The target is a CSD domain-containing protein from Weissella.

Target sequence: MEKIKGEVKTWNDQQGFGYISSLGEDDVFVHFSAIQAYEKNLTVGEEVQLVVVPGVRGPQAALVEKMRHENEGK

Starting nanobody, numbered sequentially along the chain: QVQLVESGGRLVQTGGSLRLSCAASGDDLSGYAMGWFRQAPGKEREFVAAIFWSSGSAYYADSVAGRFTISRDNAKNTVALQMNSLKPEDTAIYYCAAKNVGSPEPSTDYWGQGTQVTVSS

The two are predicted to dock like this:
Amino acid sequence: MEKIKGEVKTWNDQQGFGYISSLGEDDVFVHFSAIQAYEKNLTVGEEVQLVVVPGVRGPQAALVEKMRHENEGK
Amino acid sequence: QVQLVESGGRLVQTGGSLRLSCAASGDDLSGYAMGWFRQAPGKEREFVAAIFWSSGSAYYADSVAGRFTISRDNAKNTVALQMNSLKPEDTAIYYCAAKNVGSPEPSTDYWGQGTQVTVSS
């Protein structure tokens, strides 16, 4: 299954959802439950890796992984 | 309103190398992702490689990882795709694409006209 990269375009902290924007794709809904991280939140402007799957309200993000910040030494 | 112009597509032999270039104009590229898609006859357009303009982070389709390298030139507003170890299955029209992924507003992809790459046996 092929993952794509995107950037968090919006994030509602209180309700736990937002949208991720990716080149060549429509903007994709993300719910906090799809986040593969200890903290189930996202930051606007954050780069993420995701899979797009069918959802009842259209395409949605799954398996959302936060891009690890590279140390300057890398 | 972003305009994209690709160049560099041509006929090359299997195992050869080729560098594609895409010049962008008409907007500030902060917040954009830019990259390359390709379409072979009778197939759907597929992702090849992209780069986030601000961070310089690059990512690739599995089929080209290790063989292709995407880069950007901030001063010239260009992205380039260095394609090494070319195979006949890399034959396609290569399209440059750009999208303001950092805008809070809905945004759409911009596309170039395409440049033909043909890899002969």
């Amino acid at each position: 299954m092929e993952k794509i990269k995107g950037e968090v375009k919006t994030w509602n902290d209180q309700q736990g959802f937002g949208y991720i924007s990716s080149l060549g794709e429509d903007d994709v809904f993300v719910h906090f439950s799809a986040i593969q991280a200890y903290e189930k939140n996202l930051t606007v402007g954050e780069e993420v890796q995701l899979v797009v799957v069918p959802g009842v309200r259209g395409p949605q993000a799954a398996l959302v992984e936060k891009m690890r910040h590279e140390n300057e030494g890398k | 309103q972003v305009q994209l112009v690709e160049s560099g597509g041509r006929l090359v032999q299997t195992g050869g190398s080729l560098r594609l270039s895409c010049a962008a104009s008409g907007d500030d590229l902060s917040g954009y992702a830019m990259g390359w898609f390709r379409q072979a006859p009778g197939k759907e357009r597929e992702f090849v490689a992209a780069i986030f303009w601000s961070s310089g982070s690059a990512y690739y389709a599995d089929s080209v990882a290790g063989r292709f390298t995407i880069s950007r030139d901030n001063a010239k507003n260009t992205v380039a795709l260095q394609m090494n170890s070319l195979k006949p299955e890399d034959t396609a029209i290569y399209y440059c694409a750009a999208k303001n992924v950092g805008s809070p507003e809905p945004s759409t992809d911009y596309w170039g006209q395409g440049t033909q790459v043909t890899v002969s046996s």

All structures and effects described here are predictions from a structural model, and none has been measured.

Carrying V101I in CDR3, the nanobody is probably a weaker binder than the reference (the best design so far, here the starting one). Valine and isoleucine both rest against the target's E7, S21 and S22. The contacts don't explain the loss, though the extra carbon may fit less comfortably.

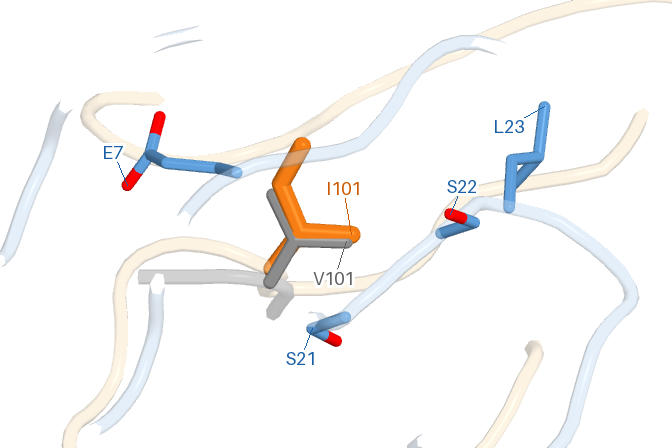
V101I beside the target's E7, S21, S22 and L23, with the old side chain gray, the new one orange and target residues blue. Only one of the repeated predictions is pictured each time, with dashes for its possible hydrogen bonds; only those that persist from model to model count as bonds in the text.

If S55N is introduced in CDR2, the predicted verdict for binding is impairment. Asparagine keeps serine's hydrogen bond to the target's E47, but the binder's F52 loses contact with the target's K5. The longer side chain may nudge the loop while adding nothing new.

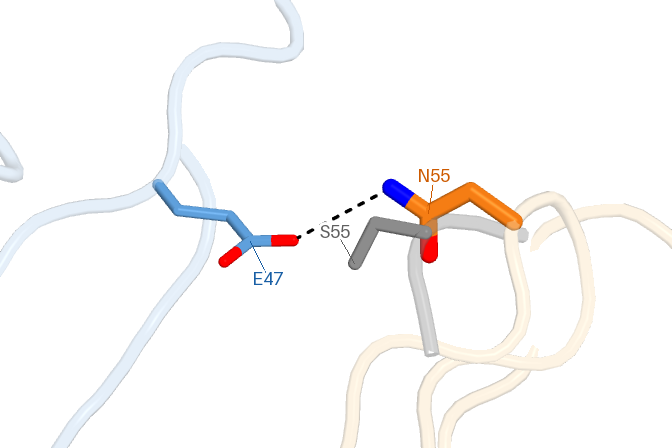
S55N with the target's E47.

Seemingly, the A33F variant's predicted affinity is far lower than the reference's. This CDR1 alanine only grazes the target's L23, and with phenylalanine the model cannot place the binder reliably. There is probably no room for a ring.

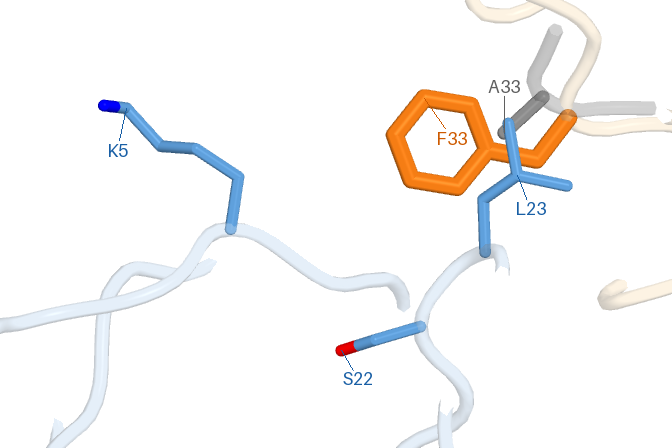
A33F near the target's K5, S22 and L23.

If F52Y is made in CDR2, binding is likely to be poorer. Phenylalanine lies against the target's K5, G6 and E47. Tyrosine keeps these, reaches E7 and hydrogen-bonds to the G6 backbone. The cost of partly burying a hydroxyl may outweigh those additions.

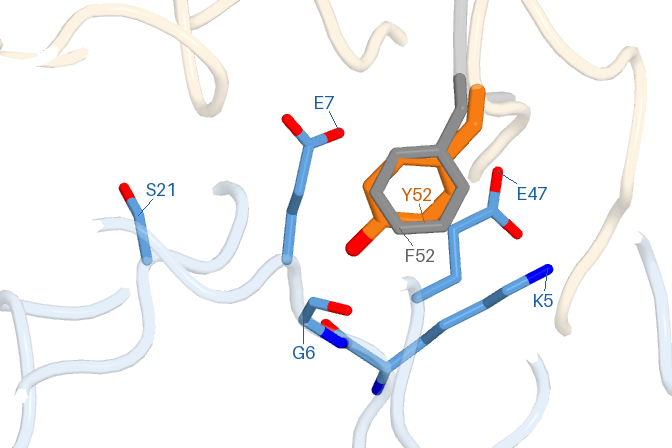
F52Y among the target's K5, G6, E7 and E47.

Back in the 55 position, S55W is predicted to be an affinity-reducing change. Tryptophan gives up the hydrogen bond to the target's E47, instead bonding to the G45 backbone and leaning on E47 and H69. The binder's F52 shifts from the target's E47 to E7, and its N100 gains a backbone bond to the target's K9. Together with S55N, this suggests that a small hydroxyl suits the site best.

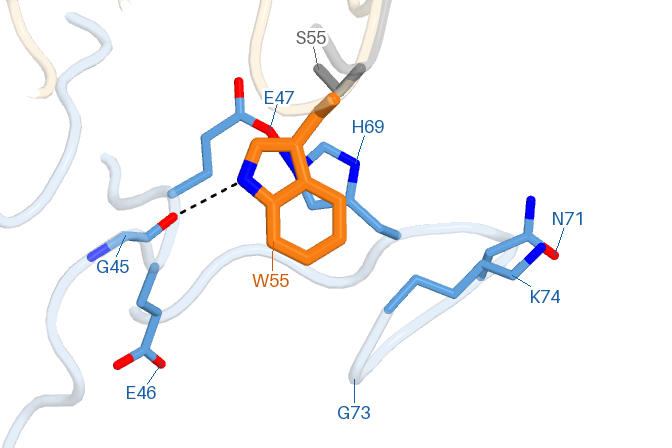
S55W with the target's G45, E47 and H69.

Carrying A97Y in CDR3, the nanobody is probably a much weaker binder than the reference. Alanine already sits against the target's L23, and the tyrosine design yields no dependable arrangement of the complex. The ring likely takes space that the leucine needs.

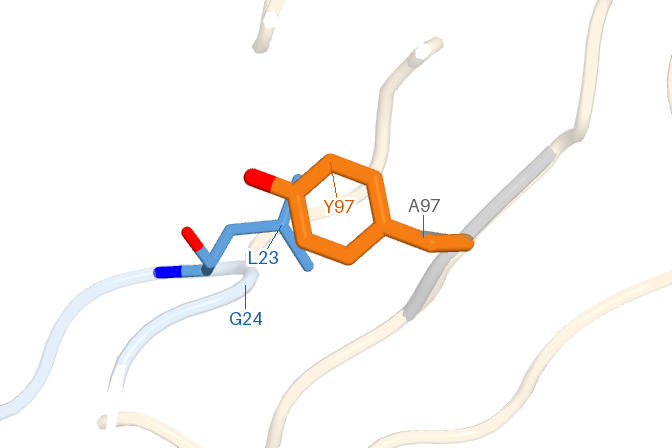
A97Y laid onto the reference's pose, beside the target's L23 and G24.

If F52R is introduced, the expected verdict is impairment. Arginine forms a salt bridge with the target's E7 but abandons the ring's contacts with K5, G6 and E47. The binder's N100 gains a backbone bond to the target's K9, while its S55 loses the bond to E47. A charge pair seems a poor substitute for a flat nonpolar surface.

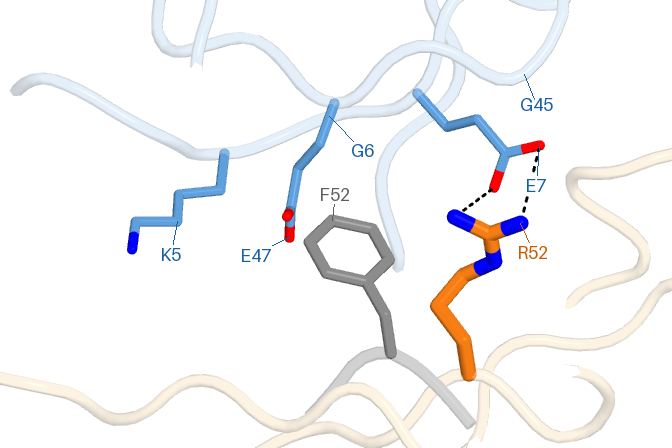
F52R among the target's K5, G6, E7 and E47.

The predicted affinity of the CDR3 variant K99R is about the same as the reference's. Like lysine, arginine pairs with the target's D27, bonds to the S22 and E25 backbone and touches L23. It adds a hydrogen bond to S21, amid gains and losses elsewhere. Either long, positive side chain appears to serve, and the reference keeps lysine.

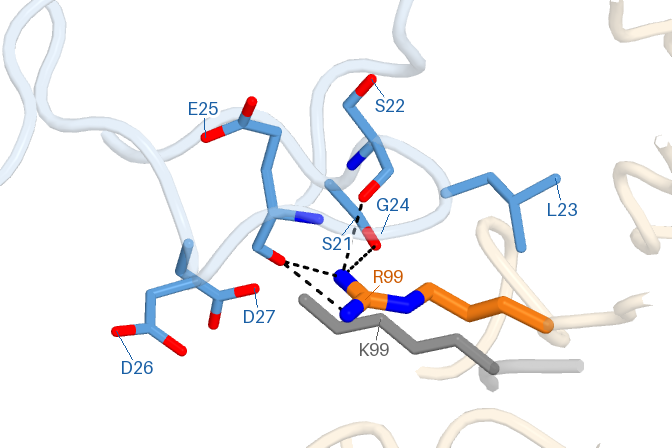
K99R along the target's S21 to D27.

If D109L is made in CDR3, binding is likely to be poorer. Aspartate touches the target's G24 and hydrogen-bonds to its backbone, whereas leucine cannot make that bond and only brushes L23. Other contacts rearrange, with the binder's F37 leaving the target's G24 and its A97 leaving L23. A polar group probably helps hold this target loop in place.

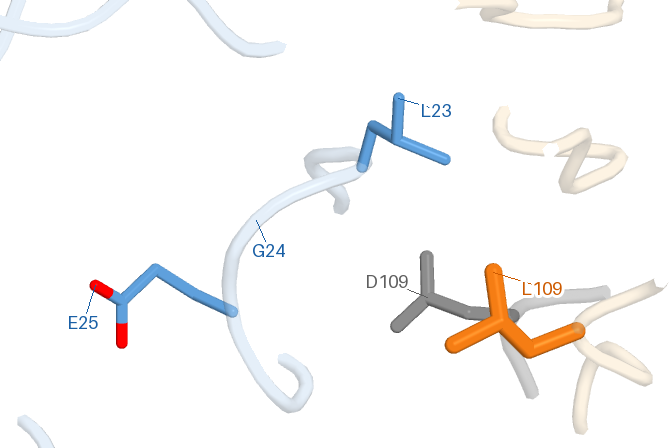
D109L beside the target's L23, G24 and E25.

Within the complex, F52P is modelled as an affinity-reducing change. Proline touches the target's E7 and E47 but no longer covers K5 and G6. The binder's W53 and S54 gain backbone bonds to the target's E7, while its S55 and S57 lose their bonds to E47. Reshaping CDR2 this way apparently does not make up for the missing ring.

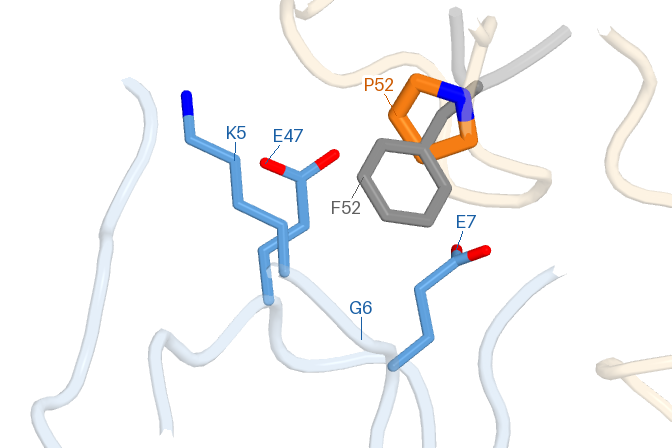
F52P with the target's K5, G6, E7 and E47.

Carrying S103P in CDR3, the nanobody is probably a weaker binder than the reference. Serine makes a backbone hydrogen bond to the target's K9, while proline merely rests against K9 and V44. Proline lacks a backbone NH and restricts the loop's shape, and either could cost that bond.

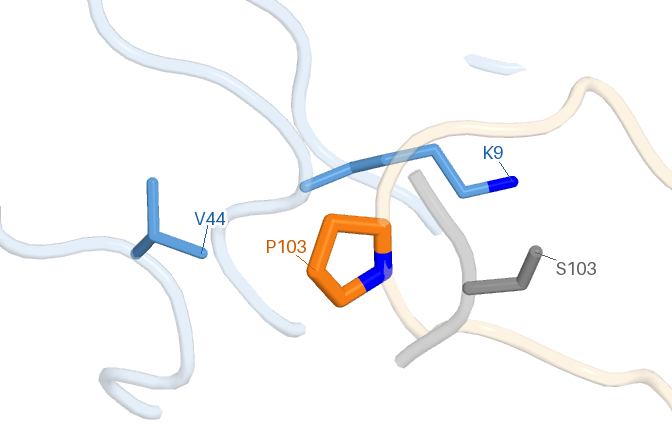
S103P beside the target's K9 and V44.

If V101N is introduced, the predicted verdict is severe impairment. Asparagine hydrogen-bonds to the target's E7 and S21 but loses valine's contact with S22. Since isoleucine also falls short, the site seems to prefer something both compact and nonpolar, even with polar residues around it.

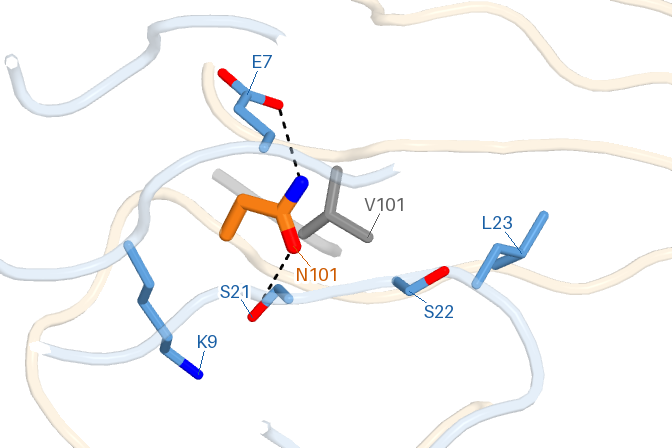
V101N among the target's E7, S21 and S22.

Seemingly, the CDR3 variant A98F has a higher predicted affinity than the reference. Both side chains make only glancing contact with the target's L23, so direct contacts don't explain the gain. The binder's F52 and W53 now meet the target's E7, with W53 adding a backbone bond, while the S57 bond to the target's E47 and the V101 contact with its S22 disappear. The ring may act indirectly by settling the binder's loops. This design becomes the reference, and A98F is carried forward.

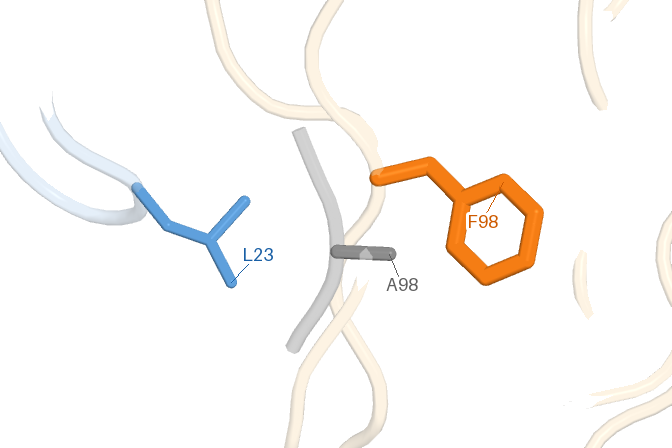
A98F with the target's L23.

If G35F is made in CDR1, binding is likely to be far poorer. Glycine lies at the very edge of contact with the target's L23, and phenylalanine leaves the model without a trustworthy complex. As at binder positions 33 and 97, the empty space probably accommodates that leucine.

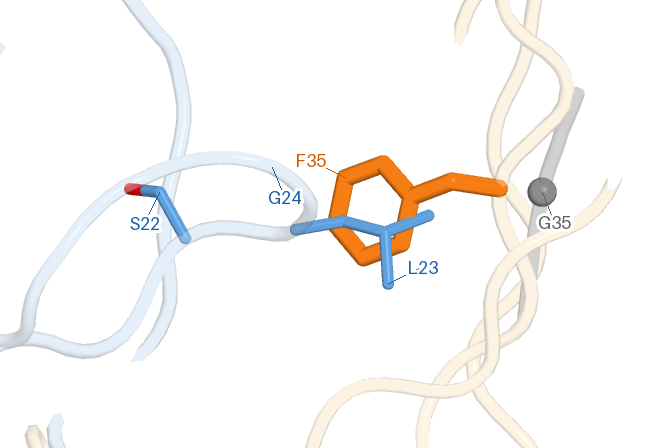
G35F laid onto the reference's pose, near the target's S22, L23 and G24.

In CDR3, S107Y is predicted to be a strongly affinity-reducing change. Serine hydrogen-bonds to the target's K9 and, through its backbone, to D27. Tyrosine keeps the backbone bond and lies against D26 and D27, but loses K9, as does the binder's N100. The small hydroxyl appears important for securing the loop to that lysine.

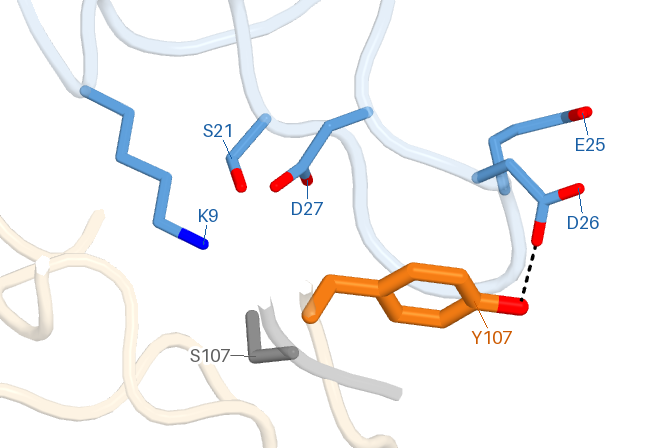
S107Y with the target's K9, D26 and D27.

Carrying S54N in CDR2, the nanobody probably binds about as well as the reference. Asparagine retains the backbone bond to the target's E7 and the bond to the G45 backbone. It loses serine's side-chain bond to E7, perhaps offset by the binder's W53 reaching the target's G45. The reference keeps serine.

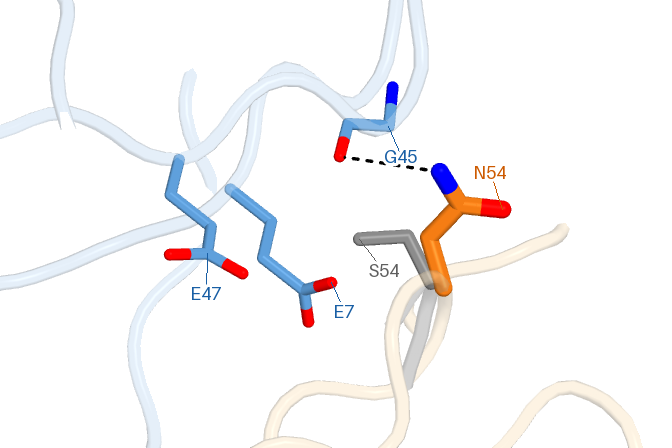
S54N among the target's E7, G45 and E47.

If E105P is introduced in CDR3, the expected verdict is a large impairment. Glutamate's backbone hydrogen bond to the target's K9 gives way to proline's contacts with K9, T10 and Y19, and the binder's S107 gains a bond to the target's D27. As with S103P, the backbone bond seems worth more than its replacements.

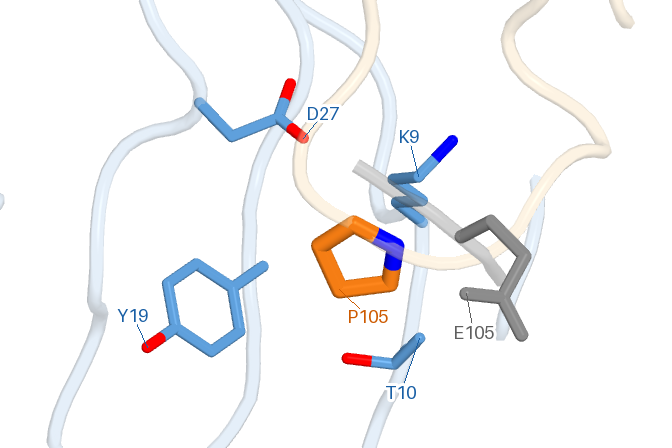
E105P beside the target's K9, T10 and Y19.

The predicted affinity of the CDR2 variant Y59D is far lower than the reference's. Tyrosine lies against the target's K5, and aspartate keeps contact and adds a salt bridge. However, the binder's S54 loses hydrogen bonds to the target's E7 and G45, although S57 regains E47. The broad ring may position CDR2 better than a charge pair does.

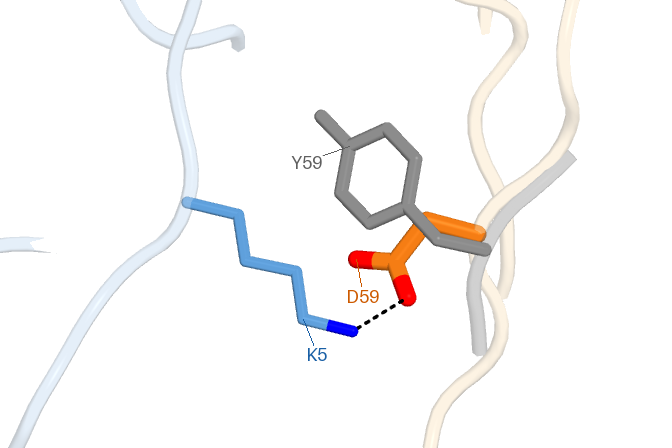
Y59D with the target's K5.

If D109N is made, binding is likely to be better. Asparagine keeps aspartate's contact and hydrogen bond with the target's G24 and adds a bond to the E25 backbone, while the binder's W53 loses side-chain contact with the target's E7. The amide can donate hydrogen bonds, and it removes a negative charge near the target's acidic E25, D26 and D27. Unlike leucine, it does so while staying polar, which may explain their opposite outcomes. This design becomes the reference.

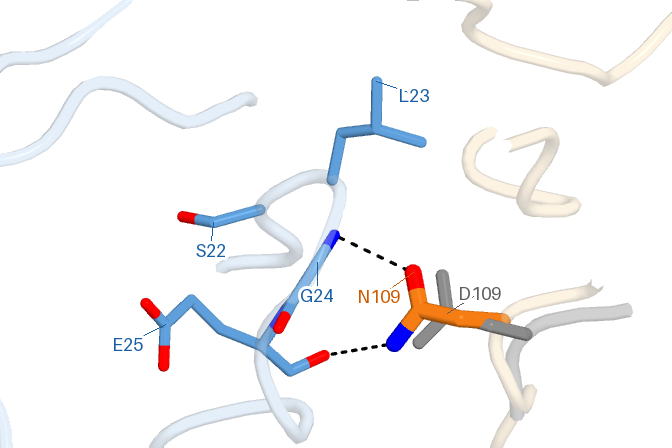
D109N beside the target's L23, G24 and E25.

The best design overall carries the mutations A98F and D109N. It is predicted to bind far better than the starting nanobody, with moderate confidence in the modelled interface.

Final sequence: QVQLVESGGRLVQTGGSLRLSCAASGDDLSGYAMGWFRQAPGKEREFVAAIFWSSGSAYYADSVAGRFTISRDNAKNTVALQMNSLKPEDTAIYYCAFKNVGSPEPSTNYWGQGTQVTVSS

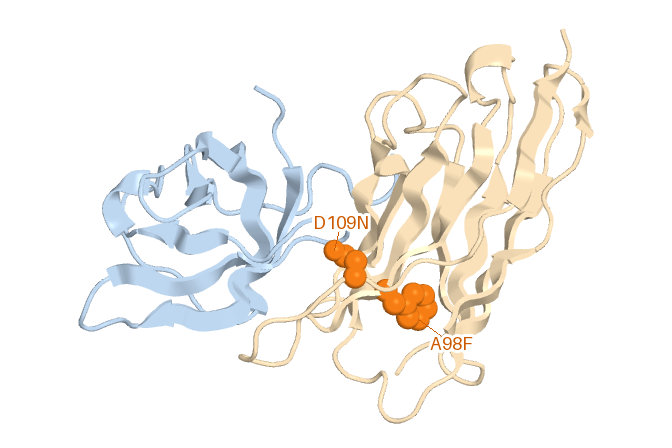
The final complex, with the target pale blue, the binder pale orange and the side chains that differ from the start as orange spheres.

For the target's loop from S22 to D27, the predictions favor room for L23 and polar partners for the backbone. That means small residues at binder positions 33, 35 and 97, lysine or arginine at 99 to pair with the target's D27, and a neutral amide at 109. Phenylalanine at 98 helps, probably indirectly.

Along the target's K5 to K9 and around its E47, they favor phenylalanine at binder position 52, tyrosine at 59, valine at 101, serine at 55 and 107, and serine or asparagine at 54. The backbone at 103 and 105 should stay free to bond with the target's K9.

The predictions argue against rings at 33, 35 or 97, prolines in the stretch that grips the target's K9, larger replacements for the serines at 55 and 107, and trading an aromatic contact for a salt bridge.